Engineer: The target is a META domain protein from Kingella, possibly just one domain of it.

Target sequence: MLTKTMTLFSATLLLAACNSTAQSKPATPAQAAPAVQSAAPASIHQVWHLTELSGFKGDIPANAKMDWTKLPNSYAYMGCNHMNFHAQATSGSLKLGEMTSTIMLCENNQLEDAFTAAMKRVSRYEINGQTLILRGKNGVQIKFAPAQ

Starting minibinder, 69 residues: GKVEEFDDEIEVEDDDETYYADVHASVYEEDGKRYAEVESVRVYDEDGNEVELNPFVFAADLRNLRGLQ

Co-folded model of the target and the binder:
Amino acid sequence: MLTKTMTLFSATLLLAACNSTAQSKPATPAQAAPAVQSAAPASIHQVWHLTELSGFKGDIPANAKMDWTKLPNSYAYMGCNHMNFHAQATSGSLKLGEMTSTIMLCENNQLEDAFTAAMKRVSRYEINGQTLILRGKNGVQIKFAPAQ
Amino acid sequence: GKVEEFDDEIEVEDDDETYYADVHASVYEEDGKRYAEVESVRVYDEDGNEVELNPFVFAADLRNLRGLQ
């Protein structure tokens, strides 16, 4: 019986009040909820495209990725083998374990080898804007952007 | 399809500690080419205790398992 109605603060009626804070920008629907709101850090639970890697200077192919959508289950592909491993990402700390992997011979393993060497040293993660950064010993860094 | 499977053990060093990784792998052949898949790895310290080790410490060694090159 009661009331759904409580929701009636239909103050809604006063919606018009926003007019004074109006984005005086006429017809500017577009300032796209100022990017400021989107300043919230990206979730780590995404597919991550590799953009930068300590110890590697070659081209990074578009399909170089790490999938964190099902953490602690993690998947990575850096051009040759499919690597599945456990990744515990908690409060900036990163602990890796439990790998299964293909073992294939590929024409160019340089990126995968560099990724392997870098991941050996990693112990932390952070989000900076939309960038995931893994960090560890000797200044190692691995950077990712959201995969599309 | 699958043409073979095997177990192997890799001695691994990390930060002056020695570990042993017991690996179970399967070998596949498709289109005349062989490749393997590591199905499981269990890691032990020198005292025989099972431990969790960053697998990238021994990932390069996994790629050199006997019979997989």
């Amino acid at each position: 019986m009661l009331t759904k109605t409580m929701t009636l603060f239909s103050a809604t009626l006063l919606l018009a009040a926003c007019n004074s804070t109006a984005q005086s920008k006429p017809a500017t629907p577009a300032q796209a909820a100022p990017a400021v709101q989107s300043a919230a850090p990206a979730s780590i639970h995404q597919v991550w495209h590799l953009t930068e890697l300590s110890g590697f200077k070659g081209d990074i192919p578009a399909n170089a990725k790490m999938d964190w959508t099902k953490l602690p289950n993690s998947y990575a592909y850096m051009g040759c083998n499919h690597m599945n491993f456990h990744a515990q990402a908690t409060s900036g700390s990163l602990k890796l374990g439990e790998m299964t992997s293909t073992i294939m011979l590929c024409e160019n393993n340089q990126l995968e080898d560099a990724f392997t060497a870098a991941m050996k040293r990693v112990s932390r993660y952070e989000i900076n804007g939309q960038t995931l950064i893994l960090r560890g010993k000797n200044g190692v860094q691995i950077k990712f952007a959201p995969a599309q | 399809g699958k043409v073979e499977e095997f177990d192997d053990e890799i001695e691994v060093e990390d930060d002056d500690e020695t570990y042993y990784a017991d690996v179970h792998a399967s070998v596949y052949e498709e289109d005349g080419k062989r490749y393997a898949e590591v199905e499981s790895v269990r890691v032990y310290d020198e005292d025989g205790n099972e431990v969790e080790l960053n697998p990238f410490v021994f990932a390069a060694d996994l790629r050199n398992l006997r019979g997989l090159q």

Where is the site?

Analyst: It spans target strand residues Met83, Phe85 and much of Leu96 to Ile103, a helical stretch from Glu112 to Lys120, and nearby loops. All structures and binding changes here come from a prediction model, not from measurement.

Engineer: The first mutant has three binder replacements: Glu39→Tyr, Asn54→Val and Phe56→Thr. Glu39 grazes target Thr100. Asn54 rests on Leu96 and hydrogen-bonds to the backbone of Met119 and Lys120. Phe56 packs against Phe85, Leu96, Met99, Phe115, Thr116, Met119 and Lys120. How does the bound state fare?

Analyst: It is predicted to be greatly destabilised, with no reliable pose. Valine lacks asparagine's hydrogen-bonding amide, and threonine probably underfills the largely hydrophobic pocket.

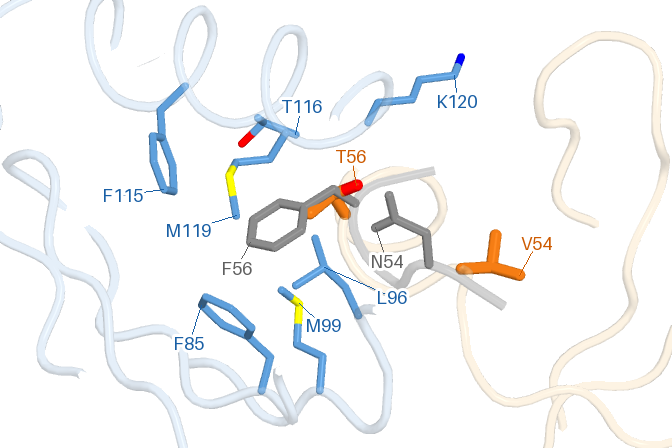
Phe56→Thr and Asn54→Val overlaid on the earlier pose near Phe85, Leu96 and Met119, with old side chains gray, new ones orange and target residues blue. Each close-up shows one of several predicted models, with close polar atoms joined by dashes; the description keeps to bonds found in a majority of the models.

Engineer: Asp15 forms a salt bridge with target Lys137, and Pro55, in the binder's helix, lies against Leu96, Gly97 and Met99. Before I order Asp15→Pro, Asn54→His and Pro55→Ser, do they hurt binding?

Analyst: Yes, predicted binding suffers badly, and no pose is dependable. Losing the charge pair, the amide or proline's packing could each contribute.

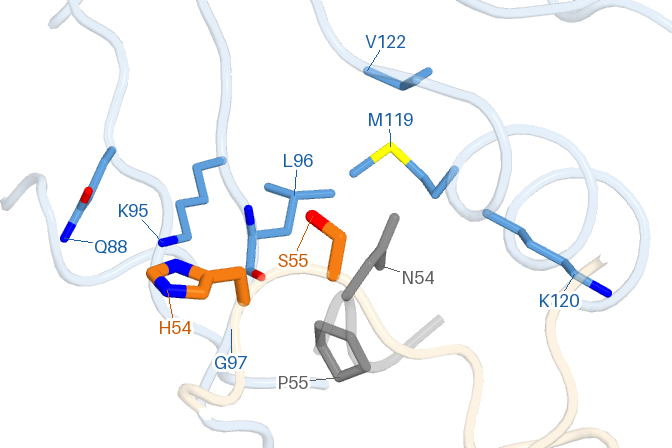
Pro55→Ser and Asn54→His overlaid on the earlier pose near Leu96, Gly97 and Met119.

Engineer: Strand residue Glu37 brushes target Ser101 and Thr102, and loop residue Glu52 packs against Gly97. After Glu37→Asn and Glu52→Thr, does the binder attach better?

Analyst: Yes, in the prediction, and this becomes the running best. Asn37 keeps the same light contacts, Thr52 only skims Leu96 and Gly97, and binder Val57 loosens from Lys120. These contacts don't explain the gain.

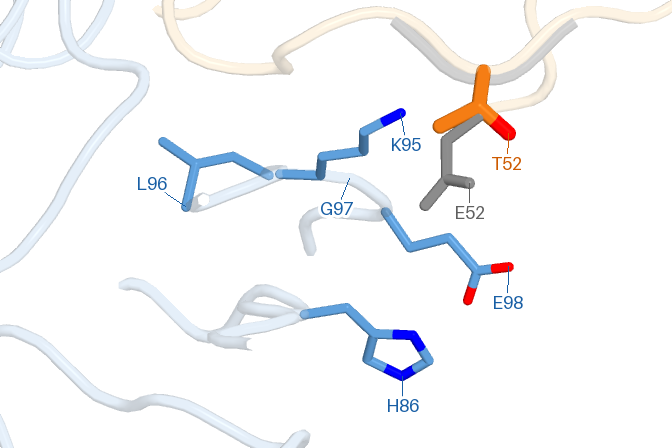
Glu52→Thr near Lys95, Leu96 and Gly97.

Engineer: In the binder's helix, Ala60 grazes target Thr116, and Leu62 grazes Met99 and Ile103. Arg63 packs on Glu112, forms salt bridges with it and Asp113, and hydrogen-bonds to Thr116. Is Ala60→Asp, Leu62→Met and Arg63→Phe a gain-of-binding mutant?

Analyst: Yes, it gains predicted binding, and all three join the running best. Met62 settles on Met99, and Phe63 on Asn81, Met83 and Glu112. The added packing may outweigh both the lost salt bridges and Asp60's like charge near Asp113.

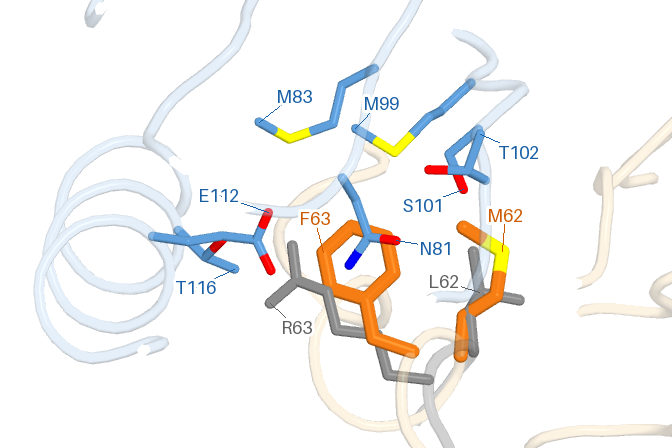
Arg63→Phe and Leu62→Met near Asn81, Met83, Met99 and Glu112.

Engineer: Take His24→Arg, at a strand position without steady target contact, and Thr52→Glu, restoring the original loop residue. Is the effect on affinity positive, negative or null?

Analyst: Essentially null, as modelled, so neither is kept. Arg24 finds no steady partner, while Glu52 pairs with target Lys95. Exposed salt bridges often add little, since water competes for both charges.

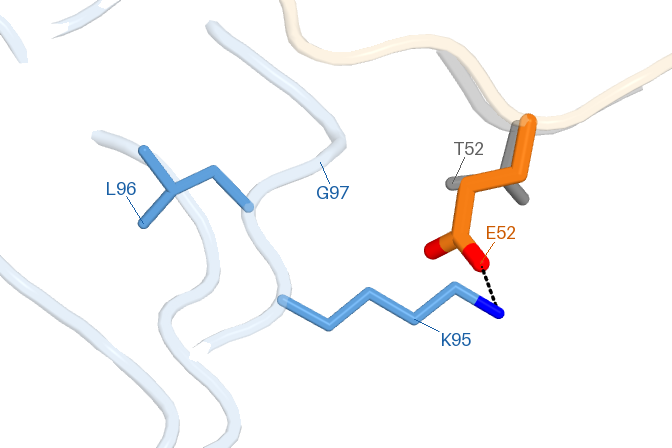
Thr52→Glu near Lys95, Leu96 and Gly97.

Engineer: Strand residue Ser40 brushes target Thr100, and helix residue Ala59 brushes Met99 and Thr116. What do Ser40→Pro and Ala59→Gly do to the bound state?

Analyst: They strongly destabilise it in the model. Neither holds a steady contact. Binder Tyr35 gains Thr102 and Asn54 gains Lys120, but Met62 leaves Met99, and Phe63 leaves Asn81 and Met83. Proline may distort the strand, or glycine loosen the helix.

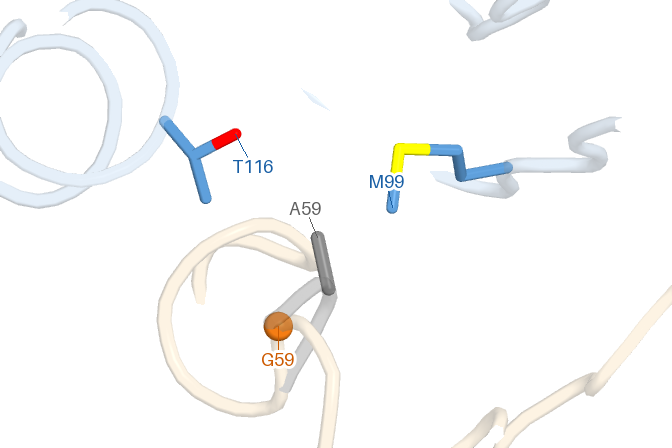
Ala59→Gly near Met99 and Thr116.

Engineer: Ala36 packs on target Ile103, with a hydrogen bond between their backbones. Would Ala36→Met hurt, together with Phe56→Asp in the pocket?

Analyst: Yes, severely by prediction, leaving no trustworthy pose. Burying a carboxylate among hydrophobic side chains is a likely cost, though methionine may also crowd the strand pairing.

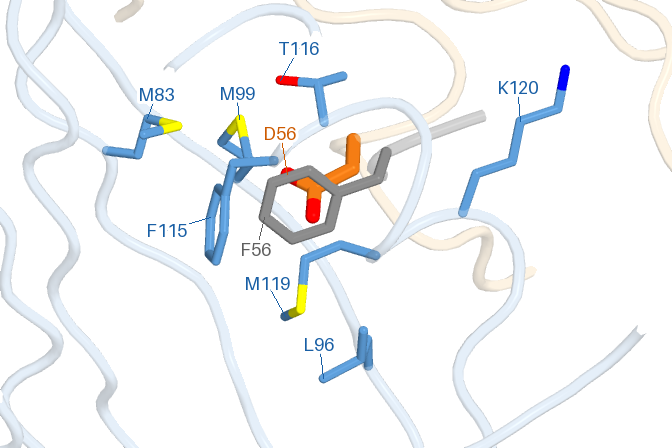
Phe56→Asp overlaid on the earlier pose near Leu96, Met99, Phe115 and Met119.

Engineer: Strand residue Tyr35 rests on target Met104. Does attachment improve with Tyr35→Trp, plus Glu39→Lys and Ala59→Phe at those lightly touching positions?

Analyst: No, it is predicted to be far weaker, with no convincing pose. The larger rings may not fit, but the charge reversal can't be excluded.

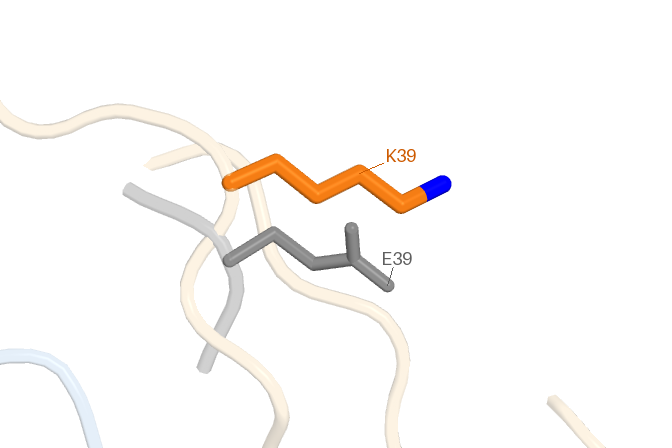
Glu39→Lys overlaid on the earlier pose, with no target residue close enough to draw.

Engineer: Pro55→Ile replaces the ring against target Leu96, and Phe63→Arg the one against Asn81 and Met83. Does this mutant gain binding?

Analyst: No, it loses much of its predicted binding. Arg63 recovers its salt bridges and binder Ala59 packs on Thr116, but Ile55 keeps only Gly97 and Met99, and Met62 slips off Met99. The charge pairs apparently don't compensate for lost packing.

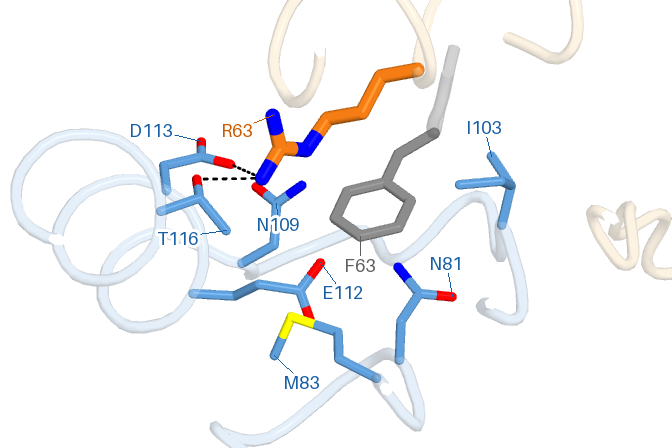
Phe63→Arg near Met83, Glu112 and Asp113.

Engineer: Asn37 skims target Ser101 and Thr102, and terminal Gln69 skims Ile103, Met104 and Leu105. Which way do Asn37→Ser and Gln69→Met move affinity?

Analyst: Predicted affinity hardly moves, so the running best stands. Ser37 touches as lightly as before, Met69 packs on Ile103, and binder Val38 on Ser101. A mobile chain end may gain little from packing.

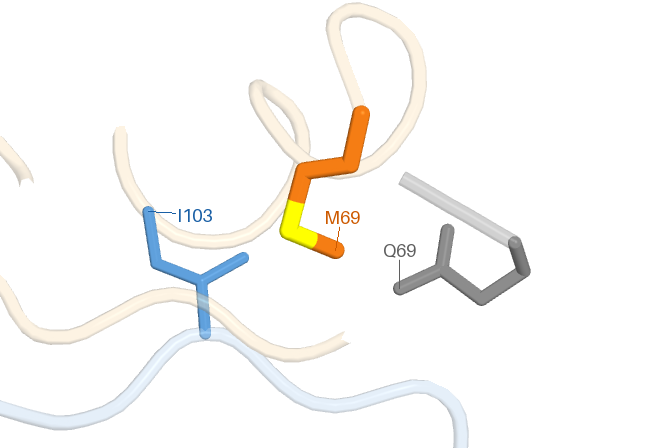
Gln69→Met near Ile103, with the old binder overlaid on the new pose.

Engineer: How would you characterise the bound state with Tyr35→Phe at the Met104 contact, Pro55→Asp at the Leu96 contact, and Gln69→Thr at the tail?

Analyst: Heavily destabilised, says the prediction, and the pose is uncertain. Phenylalanine only drops a hydroxyl, so I suspect the charge placed against a nonpolar surface.

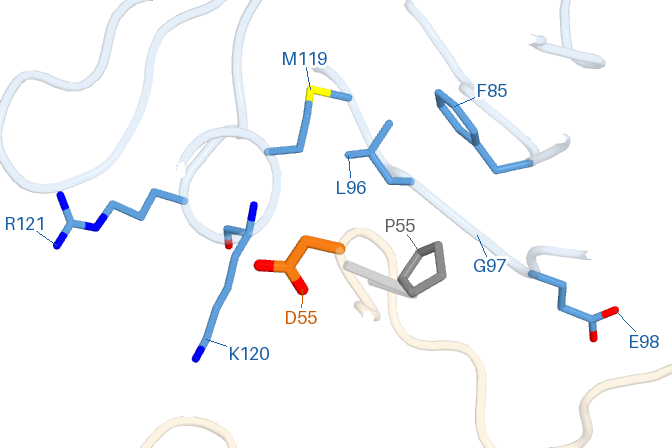
Pro55→Asp overlaid on the earlier pose near Leu96, Gly97 and Glu98.

Engineer: Asp15→His alters the partner of target Lys137, Glu50→Thr a loop residue without steady contact, and Pro55→Ala the ring on Leu96. Any harm if I order that?

Analyst: Yes, predicted binding suffers. His15 offers Lys137 a hydrogen bond instead of a salt bridge, and Thr50 stays uninvolved. Binder Ala59 gains Thr116, while Ala55 packs on Glu98 and Met99 but misses Leu96. Proline may simply fit this spot better.

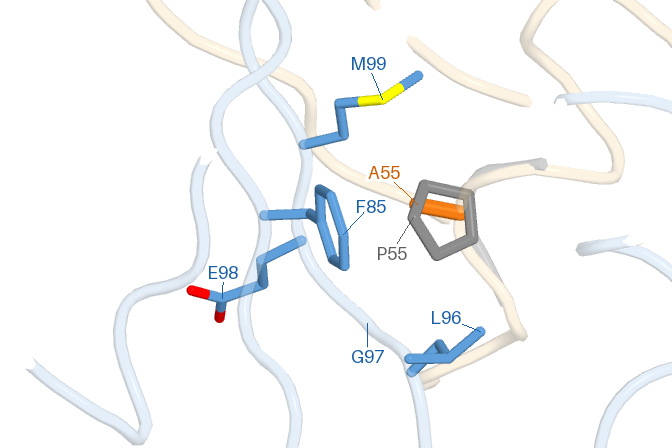
Pro55→Ala near Leu96, Glu98 and Met99.

Engineer: Does it attach better with Glu39→Pro beside target Thr100, Phe56→Glu in the pocket, and Phe63→Gly at the Met83 contact?

Analyst: No, far less well in the model, with no credible pose. Two packing rings vanish and a strand takes a proline, any of which could matter.

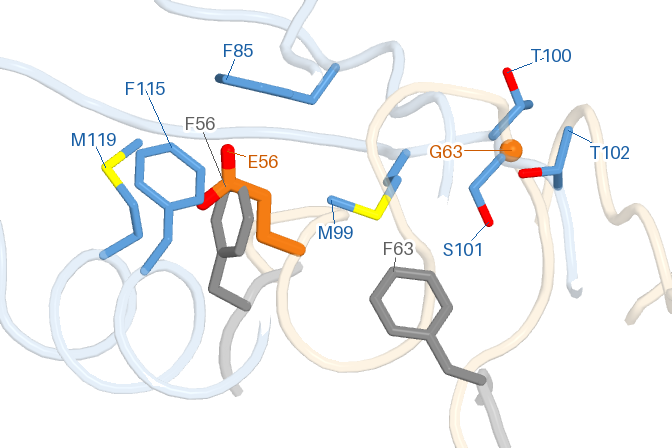
Phe56→Glu and Phe63→Gly overlaid on the earlier pose near Phe85, Met99 and Phe115.

Engineer: Strand residue Val41 grazes target Met99, and loop residue Leu68 packs on Ile103. Should Val41→Ile with Leu68→Phe count as a gain?

Analyst: No, it loses predicted binding. Both keep their contacts, and binder Ala59 adds packing on Thr116, so the contacts leave the loss unexplained.

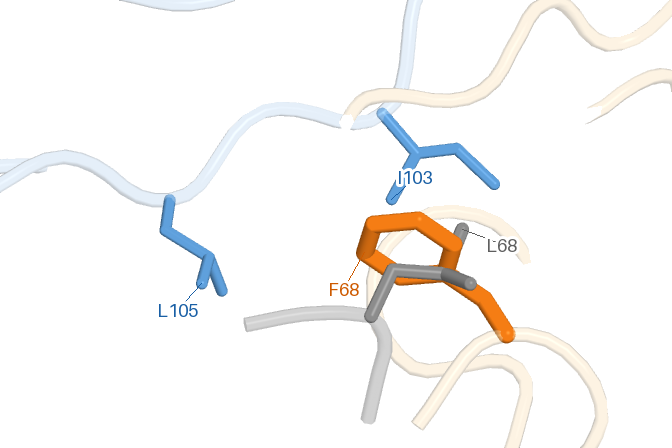
Leu68→Phe near Ile103 and Leu105, with the old binder overlaid on the new pose.

Engineer: Asn54→Leu replaces the residue bonded to the target backbone, and Leu65→Phe a loop residue brushing Ile103. Positive, negative or null?

Analyst: Sharply negative for predicted affinity, without a reliable pose. Leucine resembles asparagine in size, but its side chain can't hydrogen-bond. Valine and histidine also accompany large losses here, suggesting the amide's geometry matters, though none comes alone.

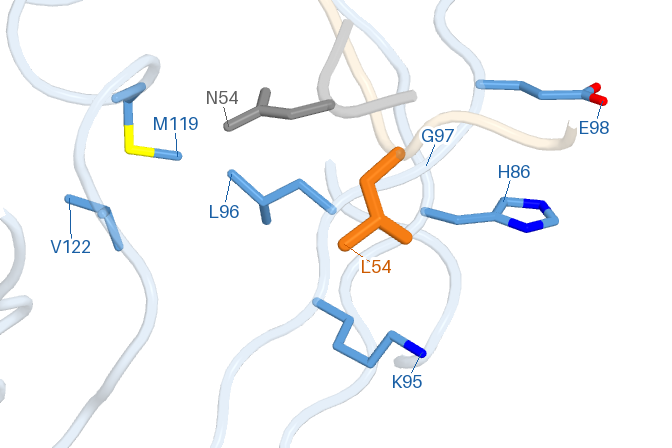
Asn54→Leu overlaid on the earlier pose near Leu96, Met119 and Val122.

Engineer: Glu30 has no steady target contact, whereas Pro55 and Phe56 both pack on Leu96 and Met99. What becomes of the bound state after Glu30→Asp, Pro55→Lys and Phe56→Met?

Analyst: The model has it greatly destabilised, with no dependable pose. Methionine is hydrophobic but may lack the ring's shape, and lysine brings charge to a nonpolar contact.

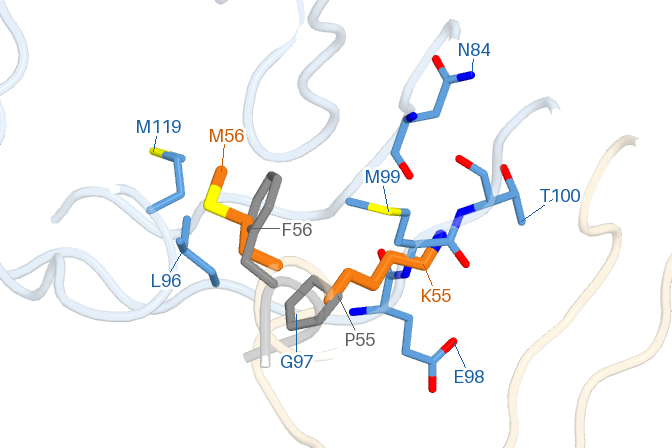
Phe56→Met and Pro55→Lys overlaid on the earlier pose near Leu96, Met99 and Met119.

Engineer: Ala36 and Leu65 both touch target Ile103, and Ala59 sits by Met99 and Thr116. Would ordering Ala36→Val, Ala59→Arg and Leu65→Ala cost binding?

Analyst: Yes, predicted binding falls steeply. Val36 keeps the strand pairing, while Ala65 loses contact. Arg59 packs on Met83, Met99 and Thr116, hydrogen-bonds to Ser101 and pairs with Glu112, and binder Asp60 turns from Asp113 to pair with Lys120. But Met62 leaves Met99, and Phe63 trades Asn81 for Ile103 and Leu105. Arginine may wedge the helix out of place.

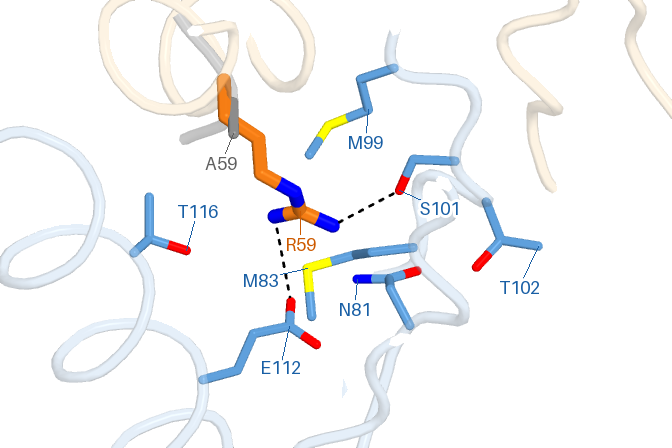
Ala59→Arg near Met83, Met99, Ser101 and Glu112.

Engineer: Helix residue Val57 grazes target Lys120, and Leu68 rests on Ile103. Does it attach better after Val57→Glu and Leu68→Met?

Analyst: No, predicted attachment is much poorer. Glu57 still only grazes Lys120 and Met68 still packs on Ile103, so the contacts offer no explanation.

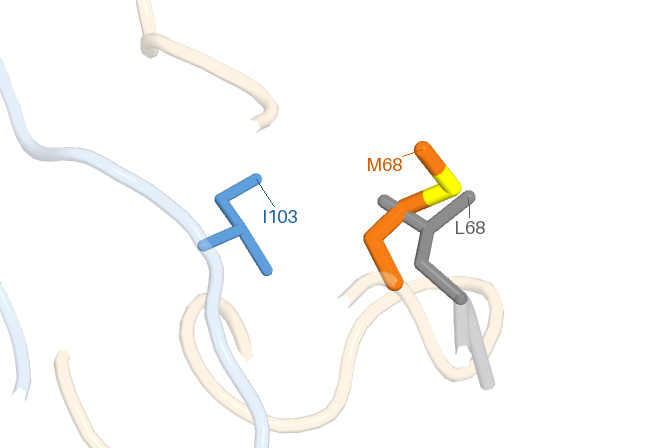
Leu68→Met near Ile103.

Engineer: Which design is best overall?

Analyst: The one carrying Glu37→Asn, Glu52→Thr, Ala60→Asp, Leu62→Met and Arg63→Phe. Its predicted binding is far better than the starting design's, and its modelled interface is confident.

Final sequence: GKVEEFDDEIEVEDDDETYYADVHASVYEEDGKRYANVESVRVYDEDGNEVTLNPFVFADDMFNLRGLQ

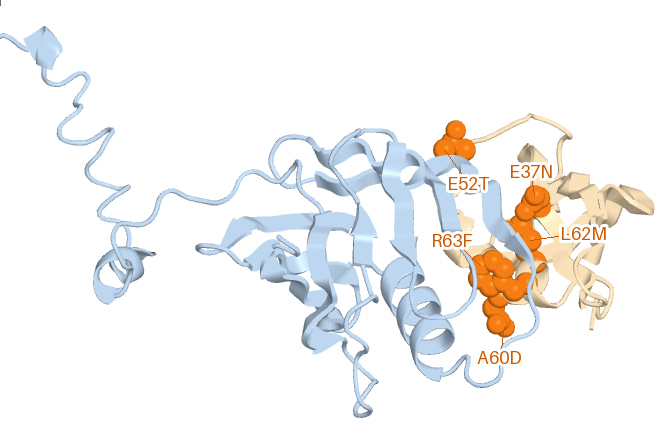
The final complex, with the target pale blue, the binder pale orange, and side chains differing from the start as orange spheres.

Engineer: So what does this target want from a binder?

Analyst: The predictions favor a strand pairing with the target's backbone, through binder Ala36 to Ile103 and Val38 to Ser101, beside a snugly packed helix. They favor an aromatic ring at binder position 56 for the hydrophobic pocket, proline at 55 against Leu96, and asparagine at 54 for the backbone of Met119 and Lys120. Methionine at 62 and phenylalanine at 63 cover target Met99 and Met83. Around the edge, the best design retains Tyr35 on Met104, Leu68 on Ile103 and Asp15 paired with Lys137.

They disfavor charges at binder positions 55 and 56, glycine or bulk in place of Ala59, proline in the pairing strand, and salt bridges bought at the expense of packing. Since every mutant combines replacements, these preferences for single positions remain inferences.